# Mutating a nanobody against Helicobacter pylori RuvC

The nanobody covered a surface where an exposed strand runs beside a helix on Helicobacter pylori RuvC, the crossover junction endodeoxyribonuclease. All structures and outcomes here came from computation, and none was measured experimentally.

Target sequence: MRILGIDPGSRKCGYAIISHASNKLSLITAGFINITTTRLQEQILDLIEALDCLLDRYEVNEVAIEDIFFGYNPKSVIKLAQFRGALSLKILERIGNFSEYTPLQVKKALTGNGKAAKEQVAFMVKRLLNITSEIKPLDISDAIAVAITHAQRLKPR

Starting nanobody: EVQLVESGGGLVQPGGSLTLSCAASGFTFRRYDMAWYRQAPGKKRELVAGISYRGRTNYMDSVKGRFTISRDNAKNSVYLQMNSLRAEDTAVYYCATFRSGIYDIYDRDGRLILWGQGTLVTVSS

Backbone model:
Amino acid sequence: MRILGIDPGSRKCGYAIISHASNKLSLITAGFINITTTRLQEQILDLIEALDCLLDRYEVNEVAIEDIFFGYNPKSVIKLAQFRGALSLKILERIGNFSEYTPLQVKKALTGNGKAAKEQVAFMVKRLLNITSEIKPLDISDAIAVAITHAQRLKPR
Amino acid sequence: EVQLVESGGGLVQPGGSLTLSCAASGFTFRRYDMAWYRQAPGKKRELVAGISYRGRTNYMDSVKGRFTISRDNAKNSVYLQMNSLRAEDTAVYYCATFRSGIYDIYDRDGRLILWGQGTLVTVSS
């Protein structure tokens, strides 16, 4: 079972693919999509075409996306909602379904603490996947954490 | 399987013209950036021209105004029109595919996916 985790961001969209088999988690790949253009229309197109390339390159069975948390900056929330809407549409077309997790759910799944710092989440990601090298930027470990959160919620049939 | 097949090379006189073609298969061509590289004997491979998946082009300085890169997404093909050819344009020309804007921890190039086998262009009187 291969799970794609996505952490949408305004400048970097983190992604990670993990394998979940026989109660073992393995990292297949991780990275980010760099959003360098400034016009919304171009940003959406670049993001969606990059996702298509990832889905062409890697087998994916299930998708987990970090949900938007409403903060105090409505302009950044609106942009992220637009990006997330576009990503969701592409995922539904290519995969047929996805699961959503709040930042609190992700932090709690990784550390037991919904208010954990990003560095604590990154530490747990490395331990759970036996990764010894640094993962930079933290957007990448955030995306891995989303995928792990989904894998922990999958139940044997 | 991903494949890039170049054609159209040959012997041409200085001032002449050639059109190189690259046929792509095994991937969703319209989503990828394409480029032509060349390698002359005893020299490093160098970028000649690039075309993004949206059609934006770039050229090395020495070929600007003489060479034109284009793509046809319906035929999964990229072309290099070479005009006013010079002896220094003699090289093996390679088609390449890549996707910019994706950074992956295990694919350090992240952008260059495949090379073709090349087609020889010889400019000689």

Numbering is sequential along each chain and follows no antibody scheme. Residues belong to the binder unless marked as the target's.

At the start, CDR3 residues G101, Y103 and I105 made backbone hydrogen bonds with target N34, F32 and A30, while I102 nestled against target Y15, A50 and L54. CDR1 and CDR2 faced the target helix bearing D46, E49 and D56. Each variant was made from the baseline, the best design so far, and compared with it.

## Y to H at position 53, G to T at 101, Y to G at 103

Predicted binding after these mutations was worse than the baseline's. Y53 had hydrogen-bonded to target D46, while G101 and Y103 had paired with the target strand. The variant could not be placed reliably, and no single mutation could be blamed.

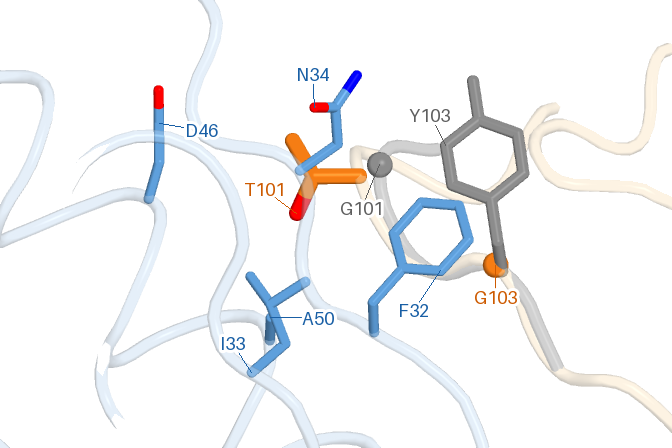
Y to G at 103 and G to T at 101 near target F32, N34 and D46, with old side chains gray, new ones orange and target residues blue. Throughout, dashed lines are the polar contacts of just the one model drawn; the description keeps to bonds found in a majority of the models.

## R to M at position 99, G to L at 101, I to F at 102

There was reason to expect weaker binding from this combination. R99 had hydrogen-bonded to the backbone of target D46, which a methionine side chain cannot do. Phenylalanine may also have crowded the space around I102, but the new pose was too uncertain to tell.

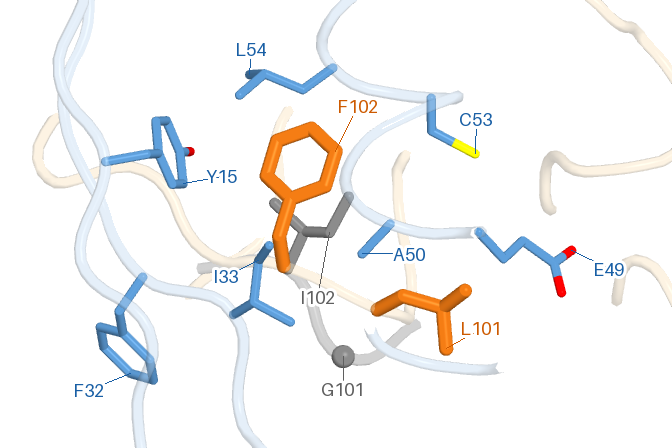
I to F at 102 and G to L at 101 near target Y15, A50 and L54.

## R to N at position 30, R to W at 54, R to Y at 99

In this variant, predicted recognition of the target was intact. Neither N30 nor W54 held a steady contact, and the salt bridge from position 54 to target D46 disappeared. Y99 hydrogen-bonded to target E49 and the backbone of target A50, possibly compensating. The baseline was kept.

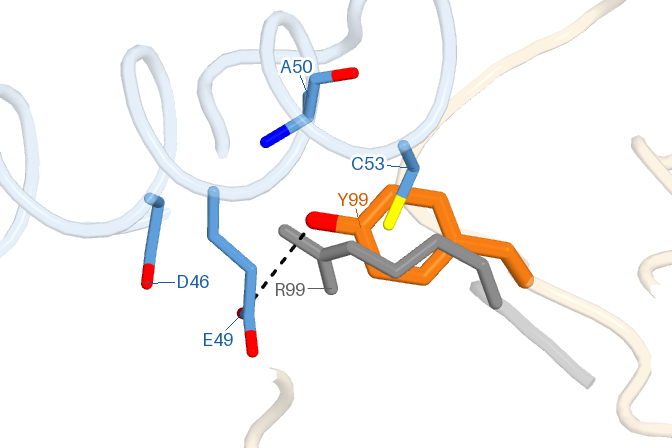
R to Y at 99 near target D46, E49, A50 and C53.

## Y to P at position 103

Once proline was introduced, the nanobody became a far weaker predicted binder. Y103 had paired its backbone with target F32 and rested against target F32 and N34. No trustworthy pose emerged, but proline lacks a backbone NH and probably disrupted the strand pairing, besides removing the aromatic ring.

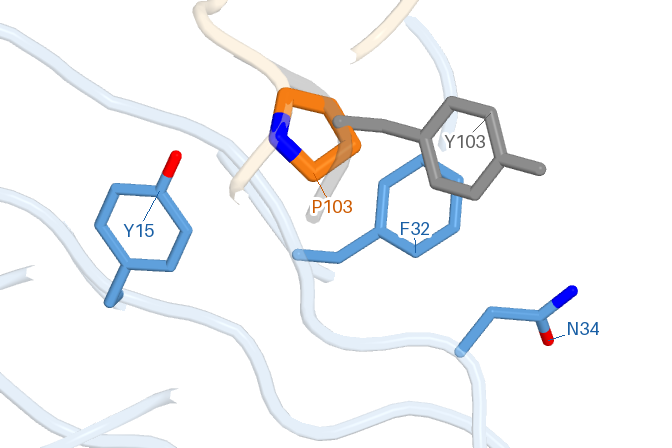
Y to P at 103 near target Y15, F32 and N34.

## Y to R at position 53

With arginine here, computed binding was on par with the baseline's. A hydrogen bond to target D46 gave way to salt bridges with target D46 and E49. R31 lost its own bridge to target E49, perhaps offsetting the gain, and the variant was set aside.

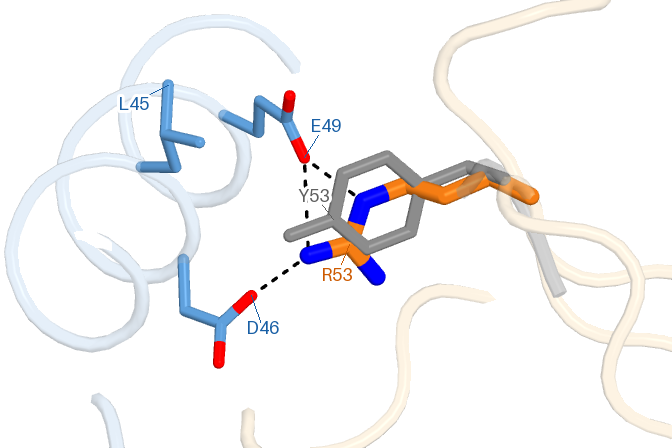
Y to R at 53 near target L45, D46 and E49.

## T to K at position 28, R to S at 31, G to D at 110

These mutations were expected to make binding neither stronger nor weaker. Serine gave up the salt bridges from R31 to target E49 and D56, K28 only grazed target D56, and D110 made no lasting contact. The pose shifted and new hydrogen bonds formed elsewhere, suggesting that the bridges were replaceable. The baseline stood.

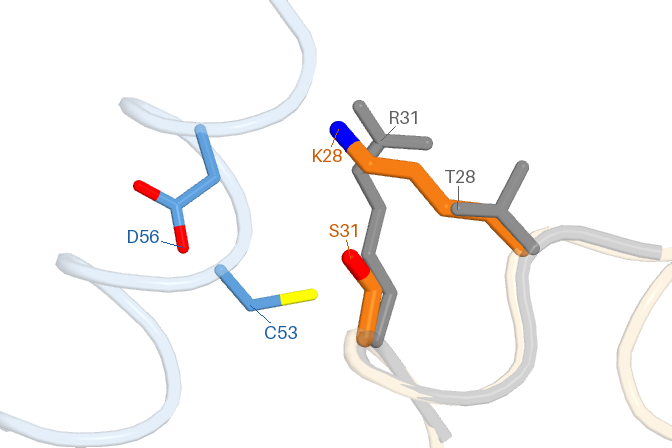
R to S at 31 and T to K at 28 near target C53 and D56, with the old binder superimposed on the new pose.

## R to H at position 31, R to Y at 54, I to W at 102

Modelled recognition was poorer in this variant. It removed two arginines that had paired with the acidic helix and put a bulky ring at position 102. Either change could have hurt, and no dependable structure distinguished them.

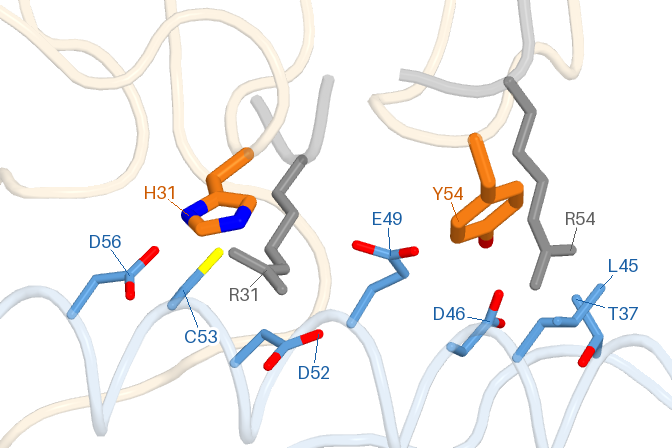
R to H at 31 and R to Y at 54 near target D46, E49 and D56.

## G to L at position 101

With leucine alone, the nanobody was predicted to bind neither more tightly nor more weakly. L101 kept the backbone bond to target N34 and reached target D46, but the pose shifted, and Y32 and R99 lost their packing against target C53. A side chain apparently fitted here, though this one was not retained.

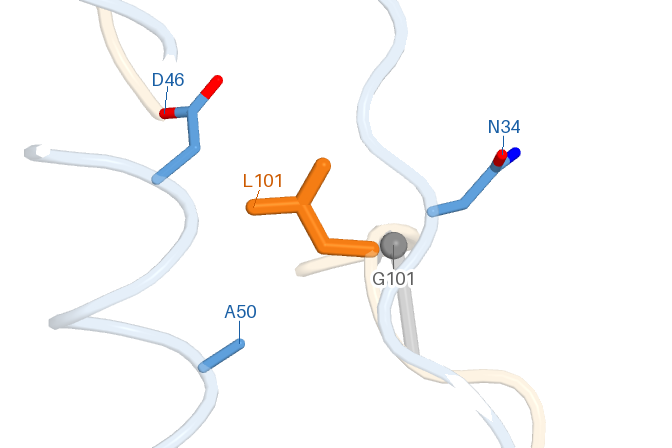
G to L at 101 near target N34, D46 and A50.

## Y to R at position 53, G to R at 101, Y to L at 103

Predicted binding after these mutations was far worse than the baseline's, with no reliable pose. Because R53 alone had been tolerated, suspicion fell on the two strand-pairing positions, whose effects could not be separated.

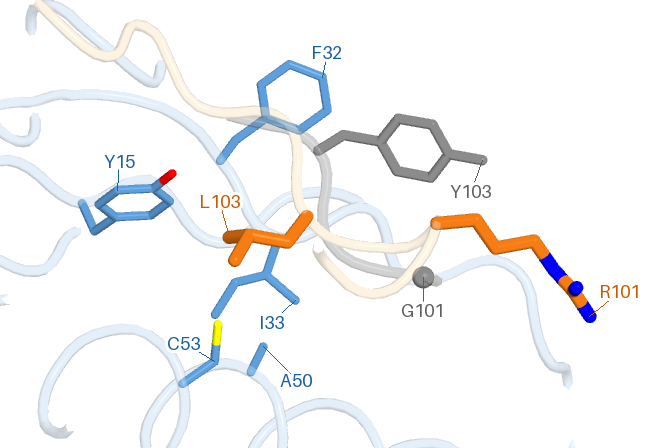
Y to L at 103 and G to R at 101 near target Y15, F32 and A50, with the old binder superimposed on the new pose.

## G to N at position 101

There was reason to expect that asparagine strengthened binding. N101 preserved the backbone bond to target N34, packed against that residue and added a hydrogen bond to the backbone of target D46. Its short amide seemed to tie strand to helix in a way leucine could not. This variant became the baseline.

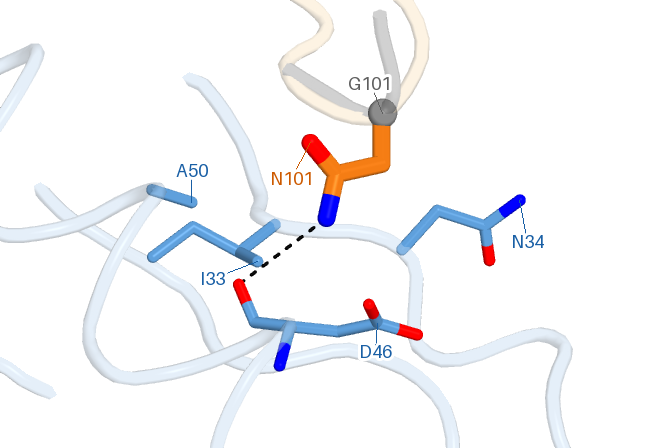
G to N at 101 near target I33, N34, D46 and A50.

## R to K at position 111

In the lysine variant, computed recognition was about unchanged. The mutation conserved charge, and neither residue touched the target consistently. The baseline stayed as it was.

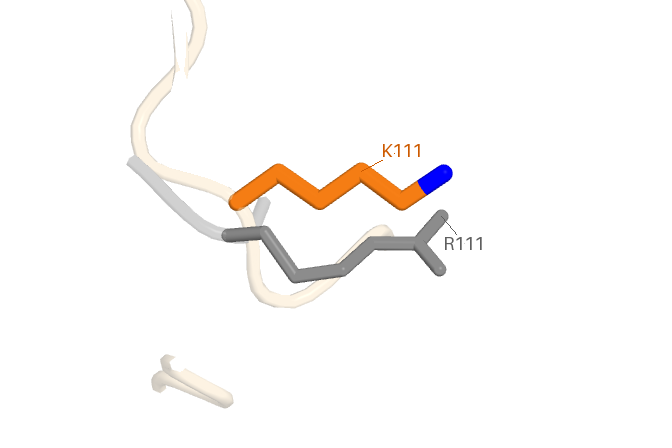
R to K at 111, with no target residue near enough to draw.

## T to R at position 28, N to Y at 101, D to Y at 104

With these mutations, the nanobody became a far weaker predicted binder. They removed the amide of N101 and the carboxylate of D104, a residue that had hydrogen-bonded to target Y15 and T29. Two large rings may have crowded the strand, although the variant could not be positioned with confidence.

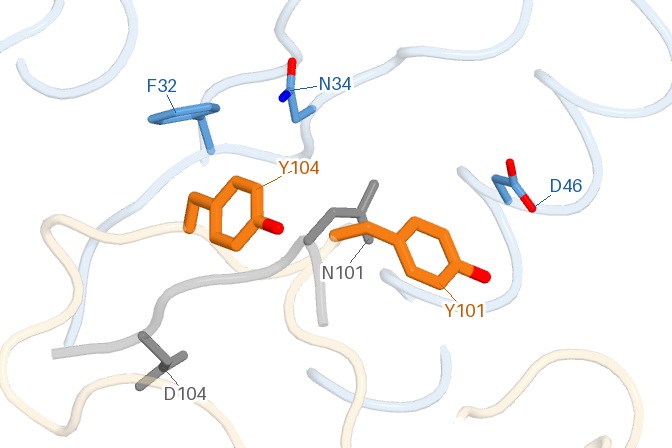
D to Y at 104 and N to Y at 101 near target F32, N34 and D46, with the old binder superimposed on the new pose.

## R to N at position 31, R to Y at 54, R to I at 99

Modelled binding after these replacements was worse than the baseline's. R31 and R54 had formed salt bridges with target D52 and D46, respectively, and R99 had lain against target E49 and C53. Losing three positive charges beside an acidic helix was a plausible cause, but the new contacts were unresolved.

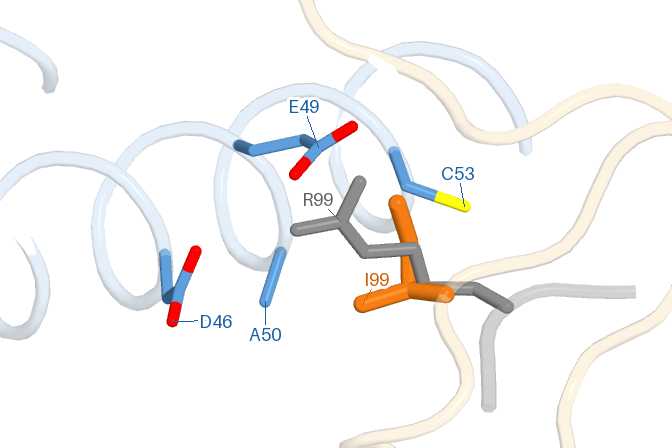
R to I at 99 near target D46, E49, A50 and C53.

## Y to R at position 53, R to N at 99, R to K at 111

This combination was expected to strengthen binding. R53 formed salt bridges with target D46 and E49, R54 gained one with target E49, and the smaller N99 settled against target A50 and C53. K111 had no stable contact.

R53 and K111 had each made little difference alone. Shortening residue 99 may have opened the acidic patch to CDR2, but N99 was never tested separately. All three mutations entered the baseline.

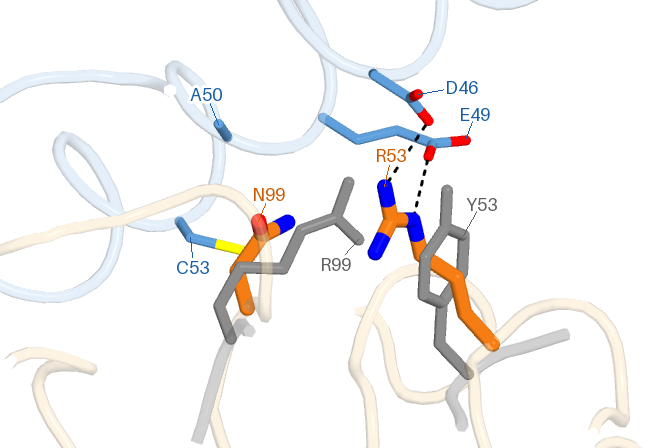
R to N at 99 and Y to R at 53 near target D46, E49, A50 and C53.

## R to H at position 53

In the histidine variant, predicted recognition was poorer. H53 still reached target D46 and E49, but through hydrogen bonds instead of salt bridges. Since histidine is mostly uncharged, positive charge appeared useful in this baseline, even though tyrosine had matched arginine in the starting design.

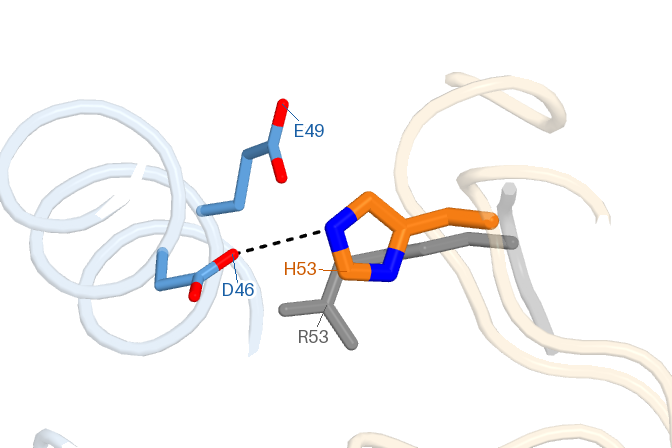
R to H at 53 near target D46 and E49.

## R to S at position 53, R to S at 56, F to Y at 98

Once these mutations were introduced, the nanobody became a weaker binder in the model. S53 merely brushed target E49, and R54 lost its bridge to that residue. Positions 56 and 98 made little or no contact before or after, so position 53 was the likeliest cause, though not an isolated one.

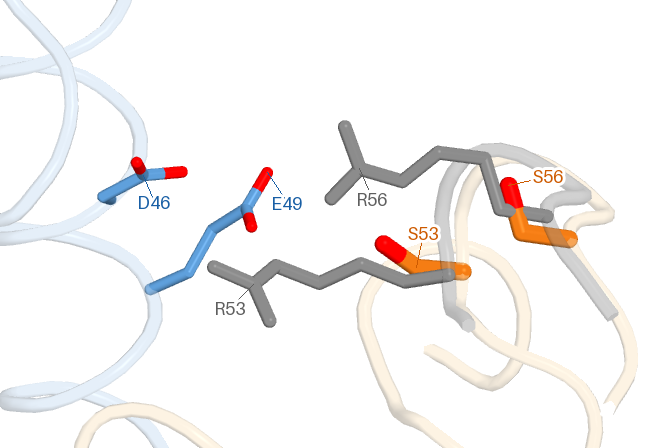
R to S at 53 and at 56, shown with target D46 and E49.

## L to Q at position 114

Predicted binding with glutamine was on par with the baseline's. Q114 leaned on target R57, which leucine had only skimmed, but the closer contact brought no clear benefit and the mutation was dropped.

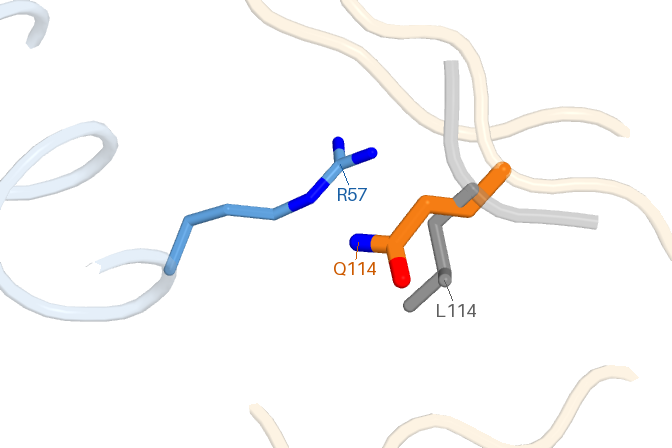
L to Q at 114 near target R57.

## L to H at position 112

There was reason to expect stronger binding with histidine here. L112 had packed against target R57 and made a backbone hydrogen bond with it. H112 lost the packing, kept the bond and added another to target Y58, while Y32 gained contact with target R57. The benefit may have come from a reseated loop more than from the ring itself. This variant became the baseline.

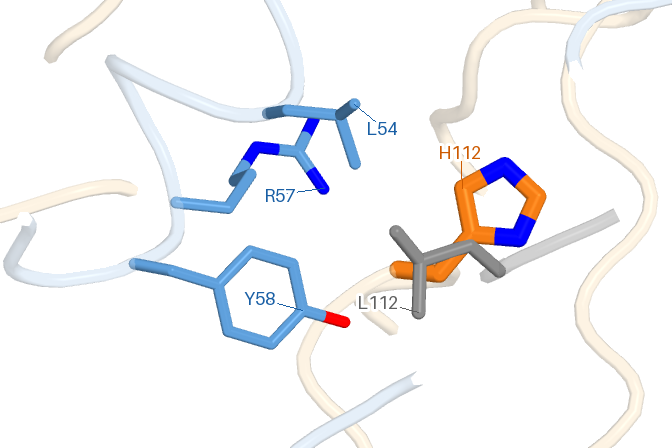
L to H at 112 near target L54, R57 and Y58.

## The resulting design and the target's preferences

The best design carried Y to R at position 53, R to N at 99, G to N at 101, R to K at 111 and L to H at 112. Its predicted binding was far better than the starting nanobody's, and its interface was modelled with confidence.

Final sequence: EVQLVESGGGLVQPGGSLTLSCAASGFTFRRYDMAWYRQAPGKKRELVAGISRRGRTNYMDSVKGRFTISRDNAKNSVYLQMNSLRAEDTAVYYCATFNSNIYDIYDRDGKHILWGQGTLVTVSS

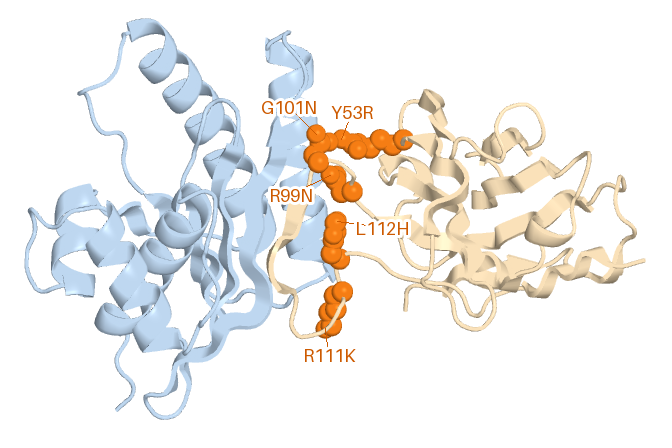
The whole final complex, with the target pale blue, the binder pale orange and side chains that differ from the start as orange spheres.

The predictions favored a CDR3 that paired its backbone with target I28, A30, F32 and N34. Along it, they favored a short amide at 101 and retained an aliphatic side chain at 102 and an aromatic one at 103, although position 102 was never varied alone. Against target D46 and E49, they favored arginines at 53 and 54, together with a compact asparagine at 99. Near target R57 and Y58, they preferred histidine to leucine at 112.

They argued most clearly against proline at 103 and, once N99 was present, against giving up arginine at 53. Combinations that enlarged residue 102, replaced Y103, put tyrosines at both 101 and 104, or removed both R31 and R54 also fared poorly, with individual contributions left uncertain.